Fitting a nanobody to Evasin P1183

Evasin P1183, from the tick Amblyomma triste, posed a problem of mixed chemistry. Its site set aliphatic and aromatic side chains, which favor burial, beside polar backbone groups, which are costly to bury without hydrogen-bond partners.

Target sequence: EAPKDDFEYDGGCPFVVLDNGTHVKPAGCSHLCNGAPETLDNIECYNVTEEVAKRMTPGIPYACWLGWCSKGECKRDNRTEVCYRGSEEE

Starting nanobody: QLQLVESGGGLVQAGGSLRLSCTASGSADLMGWFRQGPGKEREFVAVILVDNGRTYYVDSVKGRFTISRDNAKNTLYLQMNSLKSEDTAVYYCAALDALDDAWERYWGKGTRVTVSS

Here is the predicted structure of the unmutated complex.
């Protein structure tokens, strides 16, 4: 049997995350999961849509706007850092 | 349209040094150098965040290559020391706006670096 993934047993959907080399942060603060909105609050985020994040080439450095989640919105705060789209594989 | 023009490539002996330059017609949020060796994918080498000057390097060049920028001349540099044969590649200057719905990435035409043993 293949190793179990969180996705097989979770009722919710994972947020797309981007990596700054030491930490991961969500791309945006809101998405639809099975047609229902899921939101994040009071967490540091990248001010970028999941659609844009999915177009990033894995392993390539990008300039990424930072912000804080507030009621499902990533409120940009004019900071940038380099972030990476992680590979789905090791 | 942001234009990038590289120079400084050439043939150099292993262990030697070379300095690449890239003159830009404007600025972007992230600037850097990528390279493509024979039969390989283009890979990142070094980048610099324009706003704060923070630099990032691929592991294989750490301690040997130094990226820097002259704001007055709008020129990006890559100082390459202790060159190895595996550094042979076409080196591209790149500029990227911070990610948003319509971000753009700009490339120069490249400058060839050949490291002989």
């Amino acid at each position: 049997e293949a190793p179990k993934d969180d996705f097989e047993y979770d009722g919710g959907c994972p947020f797309v995350v981007l990596d700054n080399g030491t930490h991961v942060k969500p791309a945006g603060c809101s998405h639809l999961c099975n047609g229902a909105p899921e939101t994040l609050d009071n967490i540091e985020c990248y001010n970028v849509t999941e659609e844009v994040a999915k177009r990033m080439t894995p392993g390539i450095p990008y300039a990424c706007w930072l912000g804080w989640c507030s009621k499902g919105e990533c409120k940009r705060d004019n900071r940038t850092e380099v972030c990476y789209r992680g590979s789905e594989e090791e | 349209q942001l234009q990038l023009v590289e120079s400084g490539g050439g043939l150099v002996q292993a262990g030697g040094s070379l300095r690449l330059s890239c003159t830009a017609s404007g600025s972007a949020d992230l600037m850097g150098w990528f390279r493509q060796g024979p039969g390989k994918e283009r890979e990142f080498v070094a980048v610099i965040l324009v706003d704060n000057g923070r630099t990032y390097y691929v592991d294989s060049v750490k301690g040997r290559f130094t990226i820097s920028r002259d704001n007055a001349k709008n020129t990006l540099y890559l100082q390459m020391n202790s060159l190895k044969s595996e550094d042979t590649a076409v080196y591209y200057c790149a500029a990227l706006d911070a990610l948003d719905d319509a971000w753009e990435r700009y490339w120069g035409k490249g400058t060839r670096v050949t490291v002989s043993s």

All structures and binding effects here were computed, not measured, and should be read as predictions. Numbering runs sequentially along each chain, without an antibody scheme, and residues belong to the binder unless marked as the target's. Each mutant was made from and compared with the template, the best design up to that point.

The first mutant was D100->P + W103->Q. D100 had grazed target V52, while W103 lay against target V52, R55 and Y62. Per the model, affinity probably did not change. P100 made only glancing contacts, Q103 had no steady partner, and R105 lost its hydrogen bond. New bonds from D51 and N52 to target T80 may have compensated.

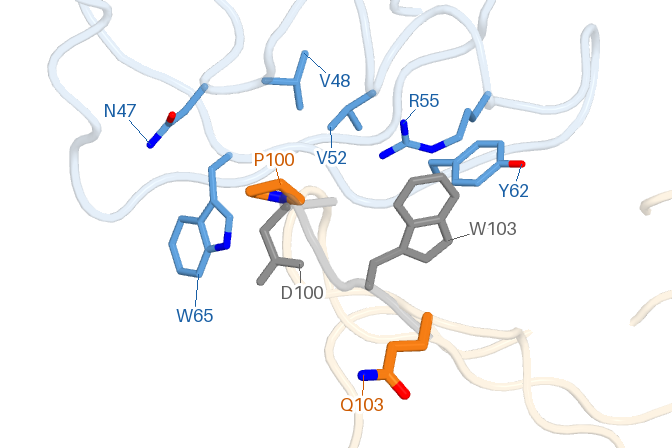
D100->P + W103->Q near target V52, R55 and Y62, with old side chains gray, new ones orange and target residues blue. These views use one predicted model apiece and draw its polar contacts as dashes; only those that persist from model to model count as bonds in the text.

In L49->Q + L99->V, L49 had touched target E81 and V82, while L99 met target V52, M56 and Y62 and bonded backbone to backbone with target A63. The prediction placed the mutant below the template. Q49 kept only target V82, V99 lost steady contact, and the pose shifted, perhaps for want of nonpolar surface.

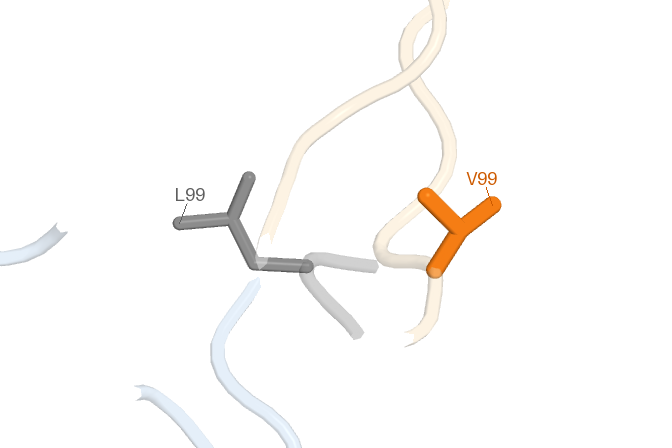
L99->V, with the old binder laid onto the new pose and no target residue near enough to draw.

L99->T + D100->P + W103->M altered three residues that had bordered target V52. This variant was predicted to keep its affinity. T99 hydrogen-bonded to the backbone of target N47 and W65, while M103 covered target V52, M56 and Y62, plausibly standing in for the leucine.

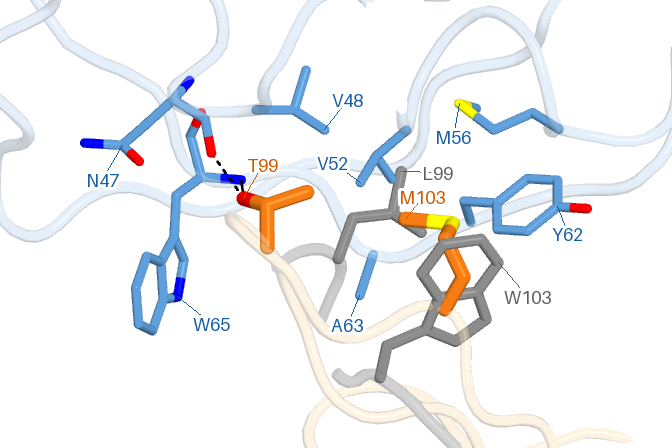
L99->T + W103->M among target N47, V52, M56, Y62 and W65.

L49->I + R105->Y replaced the leucine beside target E81 and V82 and the arginine bonded to target Y62. Following these edits, the modeled complex was less stable. Y105 met target Y62 and bonded to the backbone of target P61, but I49 lost target E81. Isoleucine's earlier branching may have fitted that strand poorly.

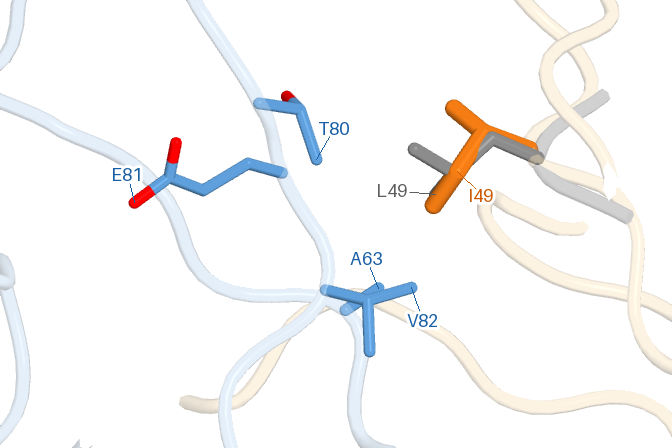
L49->I beside target T80, E81 and V82.

N52->D + D100->P + W103->Q repeated the first pair and added an edit at N52, which had brushed target T80. Of the two designs, the better predicted binder was the mutant, which became the template. Neither D52 nor Q103 held a steady contact, but P100 met target V48, R54 engaged target T80 and E81, and L99 added a backbone bond to target W65. Comparison with the first mutant pointed to D52, probably acting indirectly.

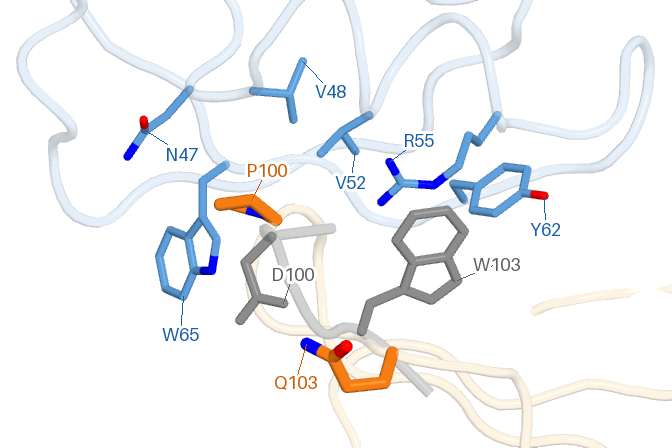
D100->P + W103->Q near target V48, V52 and Y62.

R54->S + L99->S shortened that arginine and the leucine lying against target V52, M56 and Y62. The model indicated a probable rise in affinity, and both edits were carried forward. S54 had no steady partner, and S99 rested on target W65. Q103 now met target V52 and Y62 and bonded to the backbone of target A63, while the P100 backbone bonded to target T49. A smaller residue at 99 may have let the loop reseat.

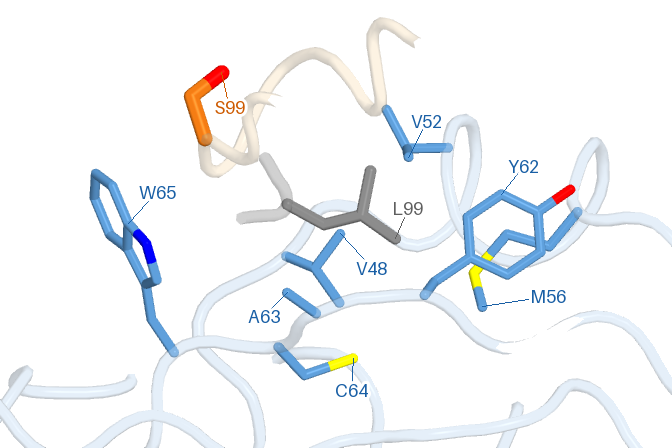
L99->S among target V52, M56, Y62 and W65.

L96->N + Q103->M replaced that glutamine and a leucine covering target Y62 and A63. The calculation ranked the mutant far below the template. N96 only skimmed the surface, and M103 made broad nonpolar contact without the hydrogen bond. Either loss could have been responsible.

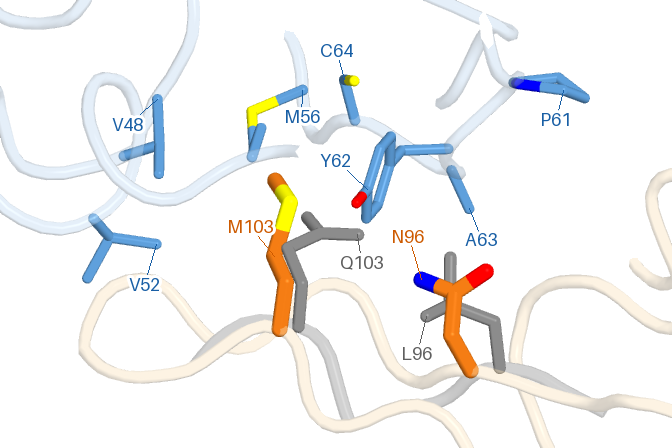
L96->N + Q103->M near target V52, Y62 and A63.

In L49->R + P100->Y, the leucine had spanned target T80, E81 and V82, and the proline had engaged target N47, T49 and W65. The variant lost much of its predicted affinity. Y100 kept most of the proline's contacts, but R49 made only a bond to the backbone of target T80, and L96 lost its partners. The added bulk may have disturbed the fit.

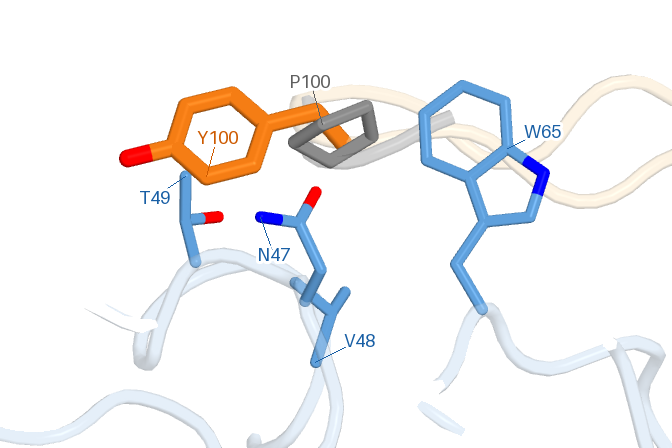
P100->Y beside target N47, V48, T49 and W65.

In A28->S + D51->S + A102->D, A28 had lacked a steady partner, D51 had grazed target T80, and A102 had grazed target V52. After these edits, the computed complex was slightly less stable. The new residues stayed just as peripheral, and small shifts elsewhere offered no clear explanation.

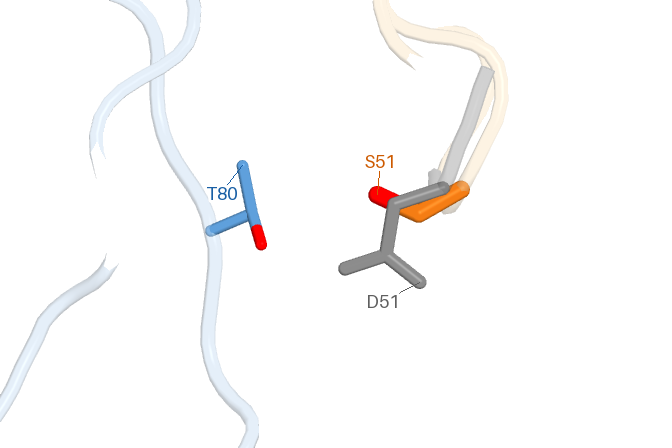
D51->S beside target T80.

L49->M + Q103->L exchanged the leucine along target T80 to V82 and the glutamine bonded to target A63. The better predicted binder was the template, by far. The mutant could not be placed reliably, so no contacts could explain the loss.

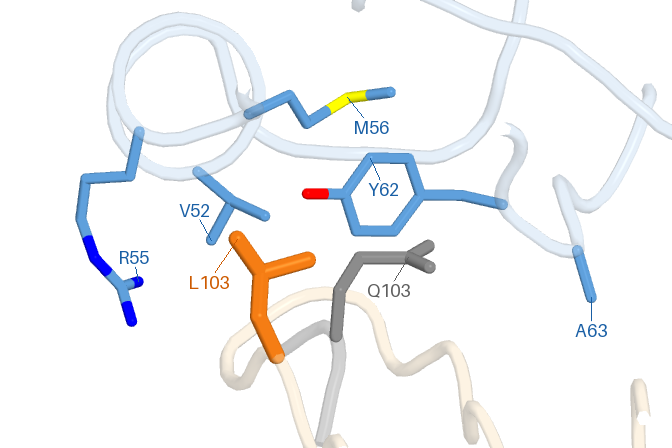
Q103->L near target V52, Y62 and A63.

V47->F + L49->I changed a valine resting on target P61 together with the same leucine. According to the model, affinity probably fell steeply. No dependable binding geometry emerged, leaving crowding by phenylalanine as a conjecture.

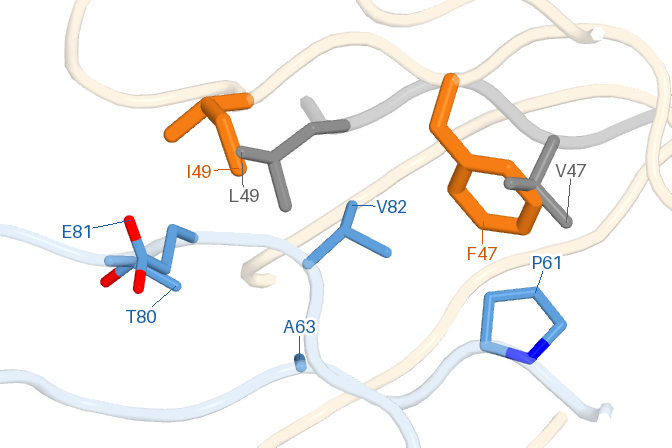
V47->F + L49->I near target P61, E81 and V82.

D51->N + Y56->L + Q103->L edited residues that had touched target T80 lightly, target V82, and target V52, Y62 and A63, respectively. The prediction put the mutant far beneath the template. N51 remained marginal, L56 moved to target P61, and L103 made only nonpolar contacts. Losing the tyrosine ring or the glutamine's hydrogen bond may have mattered.

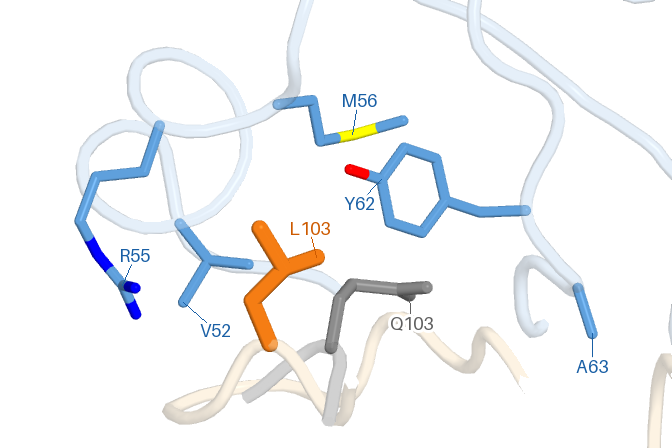
Q103->L among target V52, R55, M56 and Y62.

D51->S + P100->D + Q103->F changed the aspartate near target T80 and the residues bonded to target T49 and A63. This variant was expected to lose affinity. S51 gained a hydrogen bond to target T80, but D100 held only loosely and F103 offered packing alone. The loop's lost bonds probably outweighed the gain.

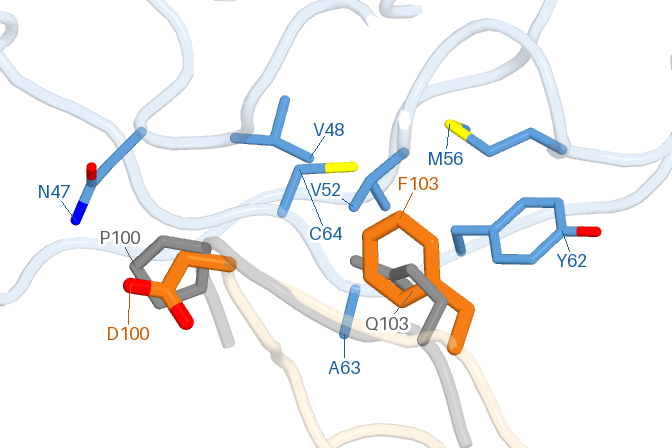
P100->D + Q103->F near target N47, V52, Y62 and A63.

D51->S + D97->I removed two carboxylates, one grazing target T80 and the other without a steady partner. Following these edits, the modeled complex was more stable, and the mutant became the template. Its contacts were unchanged and did not explain the gain.

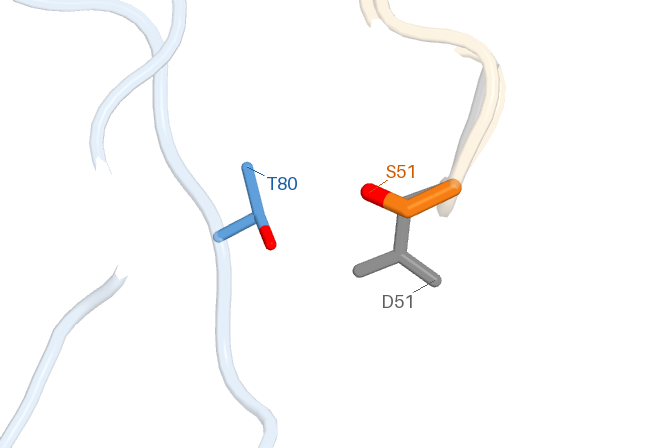
D51->S next to target T80.

I97->N + A102->D replaced the new isoleucine, which had no lasting target contact, and the alanine skimming target V52. Neither design was predicted to bind better, so the template stayed. N97 and D102 were no more engaged than their predecessors, suggesting that position 97 need not be hydrophobic.

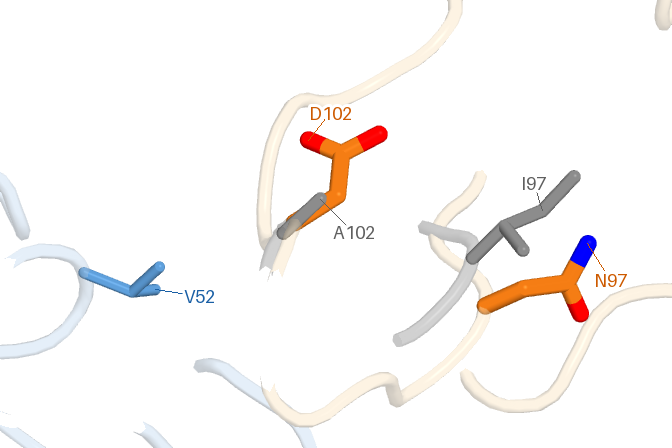
I97->N + A102->D with target V52.

Y56->W + A98->Y + P100->Y enlarged residues that had met target V82, target A63, and target N47, T49 and W65, respectively. Per the model, affinity probably dropped sharply. Three larger aromatics may have overfilled the interface, but no trustworthy structure was available to show it.

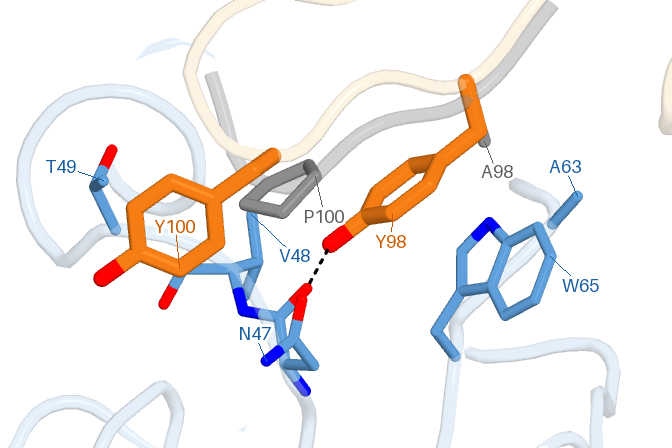
A98->Y + P100->Y near target T49, A63 and W65.

L49->F + Q103->W put rings in place of the leucine along target T80 to V82 and the glutamine beside target Y62. The computed ranking left the mutant far below the template, with its placement uncertain. Tryptophan had been tolerated at 103 in the starting design, so F49 or the altered surroundings may have been responsible.

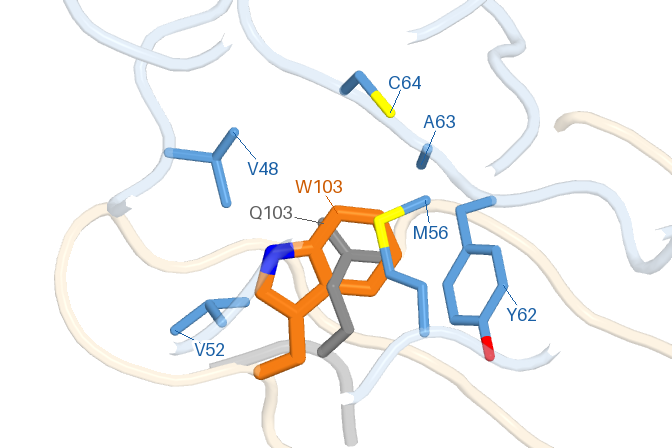
Q103->W near target V52, M56 and Y62.

L96->D + Q103->M changed two residues that had both contacted target Y62 and A63. The variant suffered a large predicted loss of affinity. D96 scarcely reached the target, M103 lacked the glutamine's hydrogen bond, and L30 lost target P61 and Y62. As with N96, a polar group seemed ill suited here, although both mutants also carried M103.

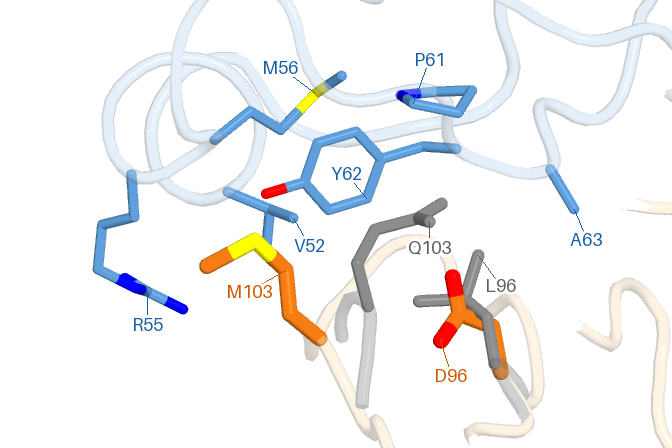
L96->D + Q103->M near target M56, P61, Y62 and A63.

The best design carried D51->S + N52->D + R54->S + D97->I + L99->S + D100->P + W103->Q. It was predicted to bind far better than the start, with a confidently modeled interface.

Final sequence: QLQLVESGGGLVQAGGSLRLSCTASGSADLMGWFRQGPGKEREFVAVILVSDGSTYYVDSVKGRFTISRDNAKNTLYLQMNSLKSEDTAVYYCAALIASPDAQERYWGKGTRVTVSS

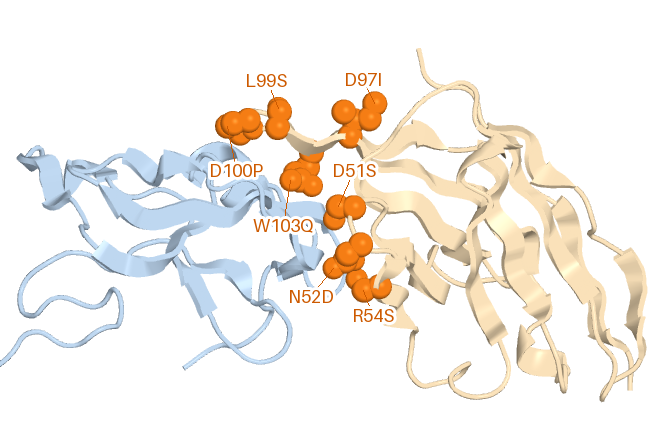
The final complex, with the target pale blue, the binder pale orange and side chains that differ from the start as orange spheres.

The predictions favored a nonpolar cover for target I60 to A63, supplied by binder L30, F34, F44, V47, L96 and A98, with L49 and Y56 against the strand bearing target V82. Every mutant that replaced L49 fared worse, though none changed it alone. Hydrogen bonds completed the fit, from the P100 backbone to target T49 and from Q103 and R105 to the backbone of target A63 and P61. Once position 99 was small, the favored loop had proline at 100 and glutamine at 103. The changes to avoid, all inferred from combined edits, were polar residues at 96, hydrophobic replacements for that glutamine, and larger aromatics at 47, 49, 56, 98 or 100.